The target was signal peptidase I from the DPANN group, possibly just one domain of it: MNKIISGNINNDIKNNPKKNGWFMGHFMNDNSPFKNSDFEIKWGNHKKGIIKPILGLNKTAKTMSILISGKVLIKFTEEKEVILSKQGDYVFWGAGIYHGSEALTDAVTLTIRWPSIPNDQELFKK

The starting binder was a 123-residue nanobody: QVQLQESGGGLVQPGGSLRLSCAASGDIFRYYNMGWYRQAPGHQRELVAVKTINDDTGYTESVKGRFTISRDNARKMVYLQMNSLKPEDTAVYYCNAWLDDSSPNDAPDGDYWGQGTQVTVSS

Predicted complex (target, then binder):
Amino acid sequence: MNKIISGNINNDIKNNPKKNGWFMGHFMNDNSPFKNSDFEIKWGNHKKGIIKPILGLNKTAKTMSILISGKVLIKFTEEKEVILSKQGDYVFWGAGIYHGSEALTDAVTLTIRWPSIPNDQELFKK
Amino acid sequence: QVQLQESGGGLVQPGGSLRLSCAASGDIFRYYNMGWYRQAPGHQRELVAVKTINDDTGYTESVKGRFTISRDNARKMVYLQMNSLKPEDTAVYYCNAWLDDSSPNDAPDGDYWGQGTQVTVSS
């Protein structure tokens, strides 16, 4: 049975804030048409000045982050940073790459990771 | 790593108020999203309120307008102000922290829970 669904992601985030902007992937309920293992997607709302330090990597998944609005700095090392400043600007990174970010303005990003598999994150501990 | 400790629970009459506090430790506390959950006997643990690192808030429908979550990053504290309490609010309340980049249901090192504080609303 094919299903047609429409909605607003910001409303979905407010109604299920623990998912933290993730709205597609392996972690969706079994009956959700958004459940899948091929990819996961996050709608990220960032307040100006929020810094996410370089703390984690994905062991197997690849990531693309796309700017919807605002300005975001994506950090990989002290010398490798990418500024996303125009709608549609993006950065891609492969598995095993530590990353962080800083919101230079209020900003919105769409982030895609693939594949969507449980327990793929590793945090820097030492 | 973050360690969490709740306080402020107790016995209160319907219509009353309580303020729960969650003290956190750890050198990276400000990078965590914070939330309150509750669990009544015979029920699954349910989300009550969330305060993200971006200062966004969310509440489960049954507490909207009655409960307020707040956080103080300098003091490493999270609060839940509970007003107009009802018998249905009786539960153990848990403070929770998780990193912003974590996918749901990834149980990584960055998903921490306190031990809980009892709230009882009875006449």
């Amino acid at each position: 049975m094919n299903k047609i669904i429409s909605g607003n992601i910001n409303n979905d985030i407010k109604n299920n804030p623990k998912k933290n902007g993730w709205f597609m992937g392996h972690f969706m309920n079994d009956n959700s048409p958004f459940k899948n293992s091929d990819f996961e997607i996050k709608w990220g709302n960032h307040k100006k000045g929020i810094i996410k330090p370089i703390l984690g990597l994905n062991k197997t998944a690849k990531t693309m982050s796309i700017l919807i609005s605002g300005k975001v700095l994506i950090k990989f090392t002290e010398e490798k940073e990418v500024i996303l400043s125009k709608q549609g600007d993006y950065v891609f990174w492969g598995a095993g790459i530590y990353h962080g970010s800083e919101a230079l303005t209020d900003a919105v990003t769409l982030t895609i990771r693939w594949p969507s598999i449980p327990n793929d994150q590793e945090l820097f501990k030492k | 790593q973050v360690q969490l400790q709740e306080s402020g629970g107790g016995l209160v009459q319907p219509g009353g108020s309580l303020r729960l506090s969650c003290a956190a430790s750890g050198d990276i506390f400000r990078y965590y999203n914070m939330g309150w959950y509750r669990q009544a006997p015979g029920h699954q643990r349910e989300l009550v309120a969330v305060k993200t690192i971006n200062d966004d808030t969310g509440y489960t429908e049954s507490v909207k307008g009655r409960f307020t979550i707040s956080r103080d990053n300098a003091r490493k504290m999270v609060y839940l102000q509970m007003n107009s309490l009802k018998p249905e609010d009786t539960a153990v309340y848990y403070c929770n922290a998780w990193l912003d980049d974590s996918s749901p249901n990834d149980a990584p090192d960055g998903d921490y829970w306190g031990q809980g504080t009892q709230v009882t609303v009875s006449s």

The site took in a helical stretch of the target around Pro17 and Lys18, loop residues Asn20, Trp22 and Phe27, a mostly strand region from Glu40 to Leu55, and the segment from Asn119 to Leu123. Numbering runs sequentially along each chain and follows no antibody scheme. Nothing here was measured: every structure and outcome is a prediction.

The first candidate, Asp100Val with Ser103Gly in CDR3, ranked worse than the starting nanobody, which remained the working design. The edits removed a negative charge and added a flexible residue, but neither design had a reliable pose, so contacts could not explain the result.

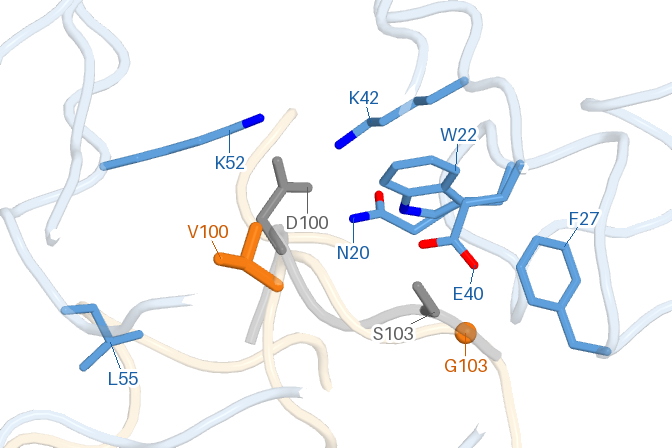
Asp100Val and Ser103Gly near target Asn20, Trp22, Lys42 and Lys52, with old side chains gray, new ones orange and target residues blue. Only one of the repeated predictions is pictured each time, with dashes for its possible hydrogen bonds; a bond that most other predictions lack is treated as absent in the text.

Asp101His with Asp106Tyr also ranked worse. Two CDR3 carboxylates gave way to aromatic rings, and the binder's placement stayed too uncertain to say which mattered.

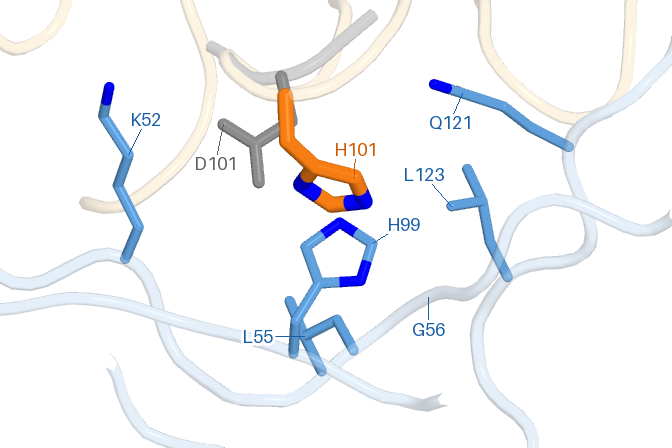
Asp101His near target Lys52, Leu55 and Gln121.

Asn96Glu with Ser102Tyr, again in CDR3, ranked about the same and was not kept. The added charge and ring produced no dependable pose to interpret.

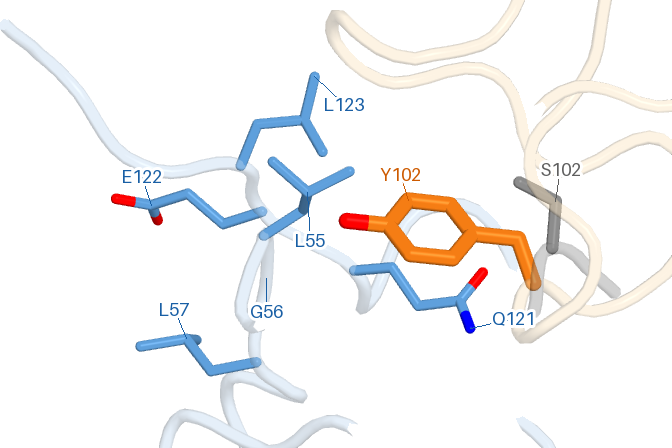
Ser102Tyr near target Leu55, Gln121 and Leu123.

Pairing Tyr31Lys in CDR1 with Gly110Thr in CDR3 gave a worse rank. With the pose still unsettled, neither the lost ring nor the reduced backbone freedom could be singled out.

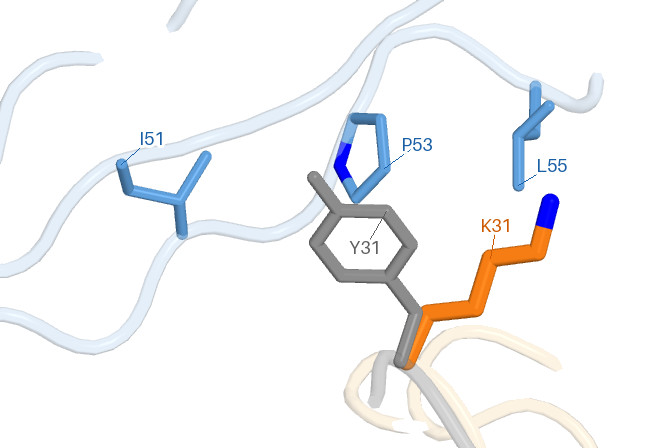
Tyr31Lys near target Ile51, Pro53 and Leu55.

Ser103Pro, alone in CDR3, ranked better and became the working design. A credible pose appeared, with the proline lying against target Trp22 and Phe27. Proline stiffens a loop and offers a nonpolar ring that sits well on aromatic faces, and either property could have helped.

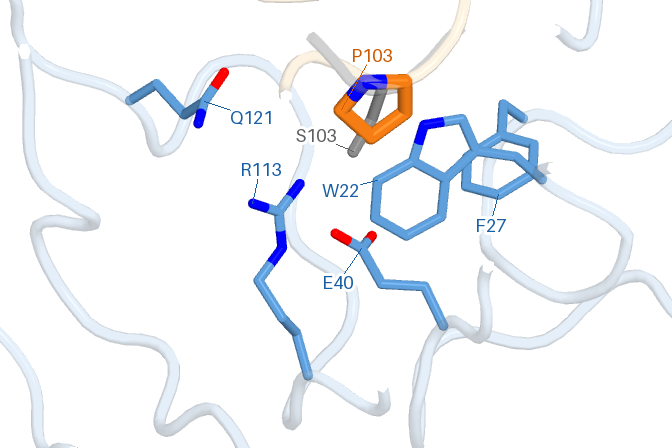
Ser103Pro beside target Trp22, Phe27 and Glu40.

Met34Val in CDR1 with Gly58Phe in CDR2 ranked better, and both were carried forward. Position 34 made no lasting target contact before or after. Gly58 had only grazed target Pro17, whereas the phenylalanine rested on Pro17 and Lys14, plausibly covering exposed nonpolar surface on the helix. Elsewhere, binder Asn54 settled against target Lys47, and binder Ala107 lost a backbone hydrogen bond to target Asn119.

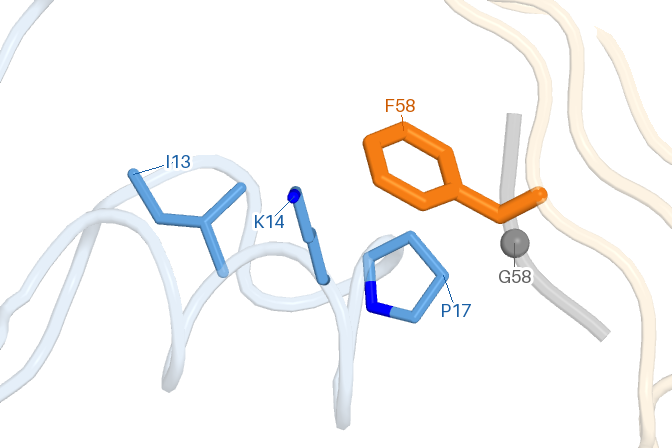
Gly58Phe beside target Ile13, Lys14 and Pro17.

The CDR3 pair Ser102Leu and Asp109Glu improved the rank again and joined the working design. Ser102 had hydrogen bonded to target Gln121. The leucine instead leaned on Gln121 and Leu123, while its backbone bonded to target Asn20. Glu109, one methylene longer than aspartate, went from brushing target Leu123 to packing against it and Phe124. Better coverage of this segment was a likely reason, though the credit could not be divided.

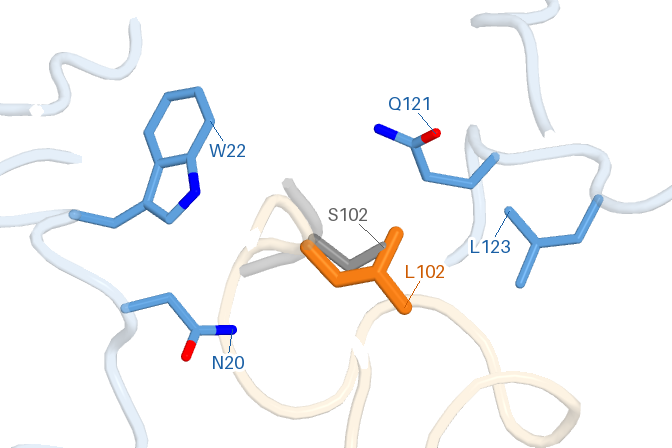
Ser102Leu beside target Asn20, Trp22, Gln121 and Leu123.

Asp100Asn with Asn105Asp, both in CDR3, ranked worse and was dropped. Asp100 had formed salt bridges with target Lys42 and Lys52, and backbone hydrogen bonds to Asn20 and Lys42. The neutral asparagine kept only the backbone bond to Asn20. Position 105 hardly met target Asn119 in either form. The binder's net charge was unchanged, which suggested that the carboxylate needed to sit next to the lysines.

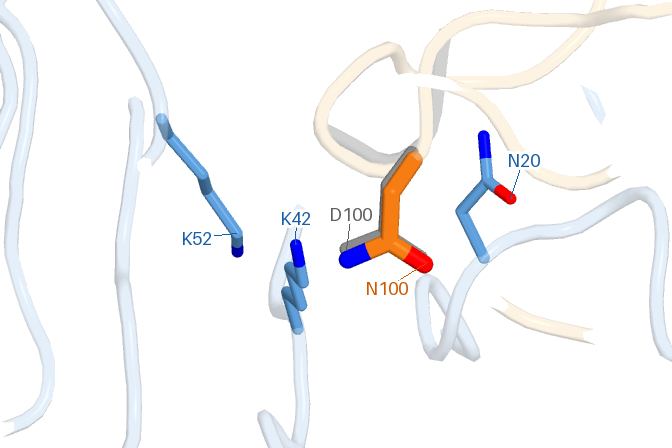
Asp100Asn beside target Asn20, Lys42 and Lys52.

A worse rank also followed Ile53Phe in CDR2 with Leu102His in CDR3. Phe53 kept the isoleucine's contact with target Ile50 and reached Lys52 too, while the hydrogen bonding of neighboring binder Asn54 rearranged. His102 still touched target Gln121 but lost Leu123 and the backbone bond to Asn20. A polar ring may have fitted there less well than leucine, or the larger residue at 53 may have disturbed CDR2. Neither edit was kept.

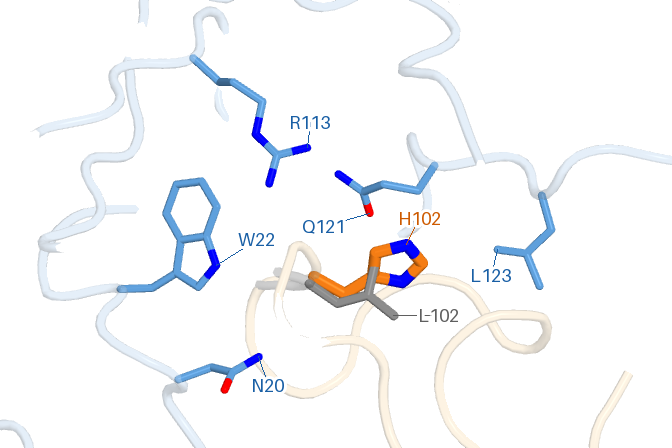
Leu102His beside target Asn20, Gln121 and Leu123.

Pro103Phe with Asp106Thr in CDR3 ranked far worse and was discarded. The pose shifted, and Phe103 merely skimmed target Gln121, leaving the proline's place on Trp22 and Phe27. Asp106 had bonded to the backbone of target Asn119 and packed against Gln121, but threonine made only glancing contact with His26 and Asn119. The phenyl ring was perhaps too bulky for this spot, although the lost aspartate could also have moved the loop.

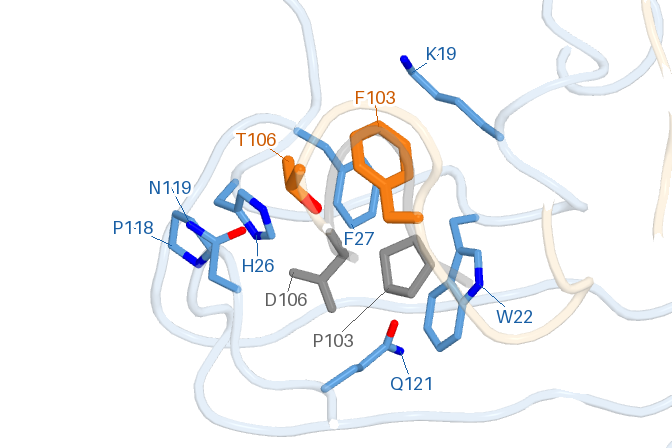
Pro103Phe and Asp106Thr near target Trp22, His26, Phe27, Asn119 and Gln121.

Reverting CDR2 with Phe58Gly ranked far worse, so the phenylalanine stayed. Packing on target Lys14 and Pro17 dwindled to a faint touch on Pro17. The losses spread: binder Ile53 left target Ile50, and binder Trp98 and Asp101 lost hydrogen bonds to target Asn20 and Trp22, respectively. This single edit isolated the value of Phe58, which appeared to steady the wider interface.

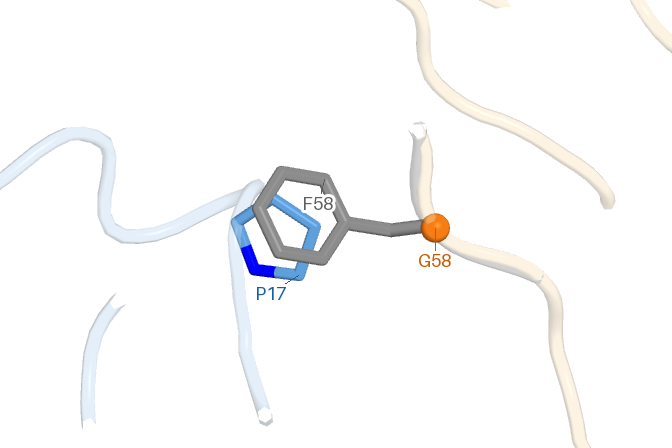
Phe58Gly beside target Pro17, with the old binder laid onto the new pose.

Asn33Gly in CDR1 with Glu109Trp in CDR3 likewise ranked far worse and was set aside. Glycine could not replace the asparagine's hydrogen bond to target Asn20. Despite its size, Trp109 only brushed target Asn119, Gln121 and Leu123, giving up the glutamate's packing on Leu123 and Phe124. Binder Asp101 also lost its salt bridge to target Lys42. Either edit could have loosened the fit.

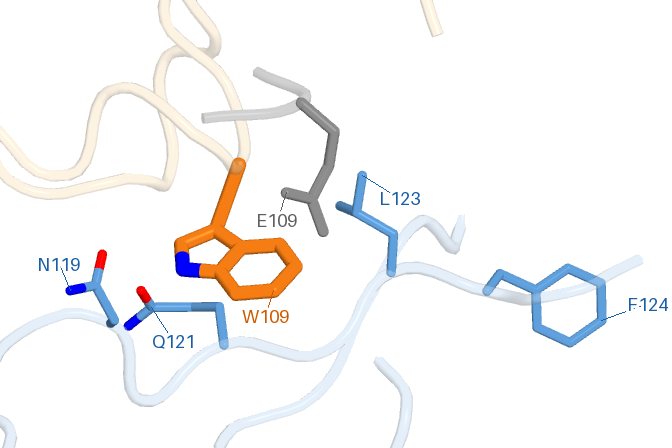
Glu109Trp near target Asn119, Gln121, Leu123 and Phe124.

Tyr32Leu in CDR1 with Pro103Val in CDR3 ranked better, and this became the working design. Tyr32 had scarcely reached target Phe124, and the leucine had no stable contact. Val103 kept the packing on target Trp22 and Phe27, extended it to Glu40 and Gln121, and made a backbone hydrogen bond to Gln121. Valine is still compact and nonpolar, but it has the backbone NH that proline lacks. Binder Asp101 also traded its backbone bond to target Trp22 for one to Gln121. The contacts pointed to valine, without excluding a contribution from Leu32.

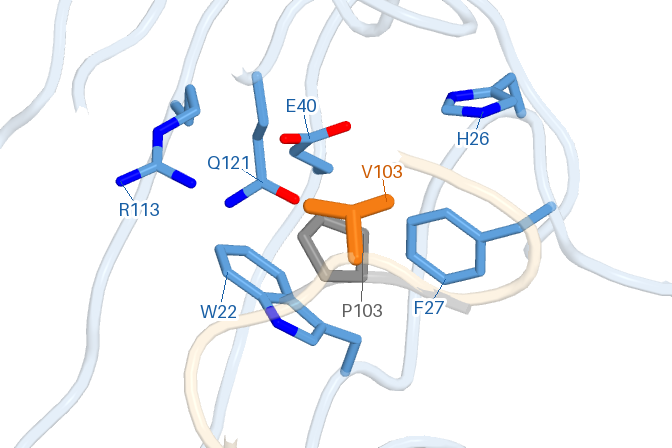
Pro103Val beside target Trp22, Phe27, Glu40 and Gln121.

Asp55Gly in CDR2 with Ala107Lys in CDR3 left the rank about level and was not adopted. Binder position 55 lost its salt bridge to target Lys47. Position 107, previously just skirting target Asn119 and Gln121, gained a backbone bond to Asn119. The changes may have cancelled, or both may have mattered little.

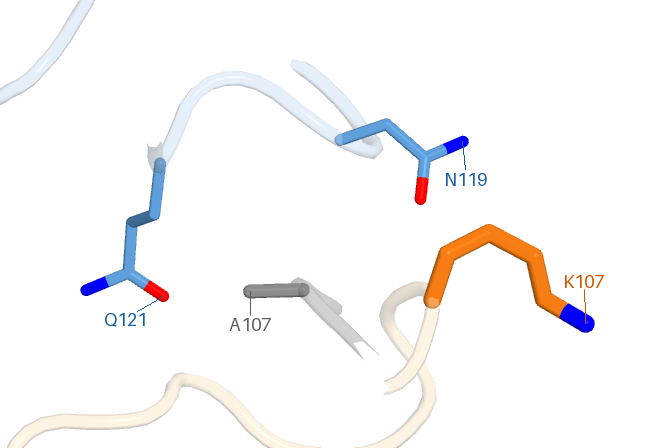
Ala107Lys beside target Asn119 and Gln121.

Leu99Asp with Val103Pro in CDR3 ranked far worse than the working design. Asp99 retained the backbone bond to target Asn20 but lost the leucine's packing on target Leu55 and Leu123, nonpolar neighbors poorly suited to a carboxylate. Proline held on to target Trp22 and Phe27 while giving up Glu40 and Gln121. Both losses plausibly contributed, and neither edit was retained.

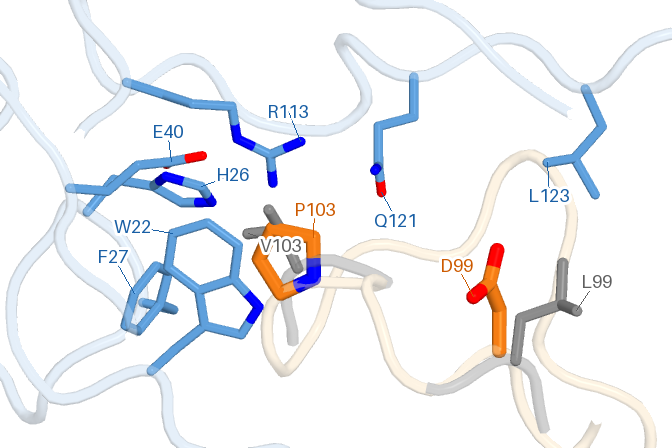
Val103Pro and Leu99Asp near target Trp22, Phe27, Gln121 and Leu123.

Asp100Asn with Asp106Val, also in CDR3, ranked far worse and was dropped. This time Asn100 preserved the backbone bonds to target Asn20 and Lys42, yet the salt bridges to Lys42 and Lys52 again disappeared. Val106 had no polar side chain to replace the aspartate's bonds to the backbone of target Asn119 and Asp120. Every candidate that removed either aspartate had now lost rank, though always alongside another edit.

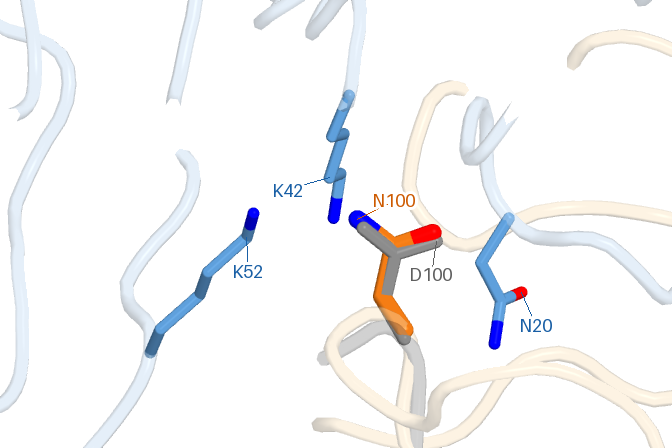
Asp100Asn beside target Asn20, Lys42 and Lys52.

The CDR3 combination of Leu102Ile and Val103Pro ranked worse, leaving the working design unchanged. Leu102 had been making backbone bonds to target Asn20 and Trp22. Isoleucine, which branches closer to the backbone, kept the Asn20 bond and touched Gln121 but lost Trp22. Proline again forfeited the contacts with target Glu40 and Gln121, consistent with valine being the better fit at 103.

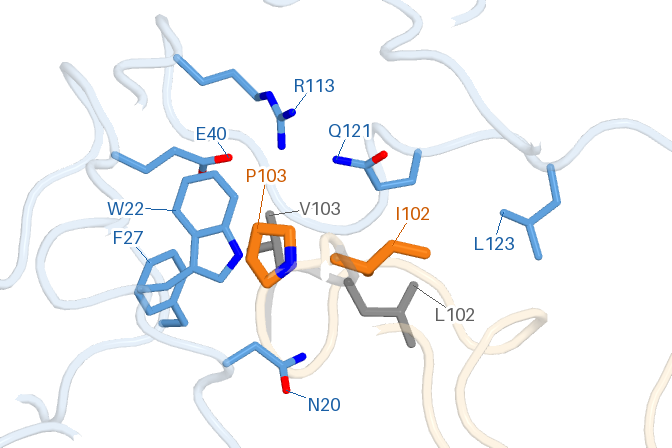
Val103Pro and Leu102Ile near target Asn20, Trp22, Phe27 and Gln121.

The best design overall carried Tyr32Leu, Met34Val, Gly58Phe, Ser102Leu, Ser103Val and Asp109Glu. It ranked far better than the start and had a confidently predicted interface.

Its sequence was: QVQLQESGGGLVQPGGSLRLSCAASGDIFRYLNVGWYRQAPGHQRELVAVKTINDDTFYTESVKGRFTISRDNARKMVYLQMNSLKPEDTAVYYCNAWLDDLVPNDAPEGDYWGQGTQVTVSS

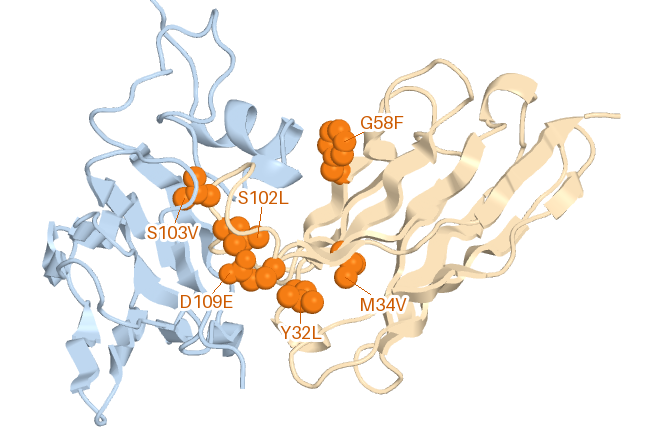
The final complex, with the target pale blue, the binder pale orange and side chains that differ from the start as orange spheres.

For this target, the predictions favored a CDR3 that combined compact nonpolar side chains with well-placed acids. Binder position 103 did best with a small nonpolar residue against target Trp22 and Phe27, preferably valine, whose backbone could also bond to Gln121. Leucine was favored at 99, against target Leu55 and Leu123, and at 102, within a stretch of backbone bonded to target Asn20. Aspartates at 100 and 101 paired with target Lys42 and Lys52, aspartate at 106 held the backbone of target Asn119 and Asp120, and glutamate at 109 lay on target Leu123.

Outside CDR3, the clearest preference was for phenylalanine at binder position 58, covering target Pro17, with further support from binder Asn33 bonding to target Asn20. Only Ser103Pro and Phe58Gly were tested alone, so the other preferences rested on paired edits and their contacts. With that caveat, the predictions favored keeping the acids at 100, 101 and 106, and avoiding glycine at 33 or 58, a carboxylate at 99, histidine or isoleucine at 102, and bulky aromatic rings at 103 or 109.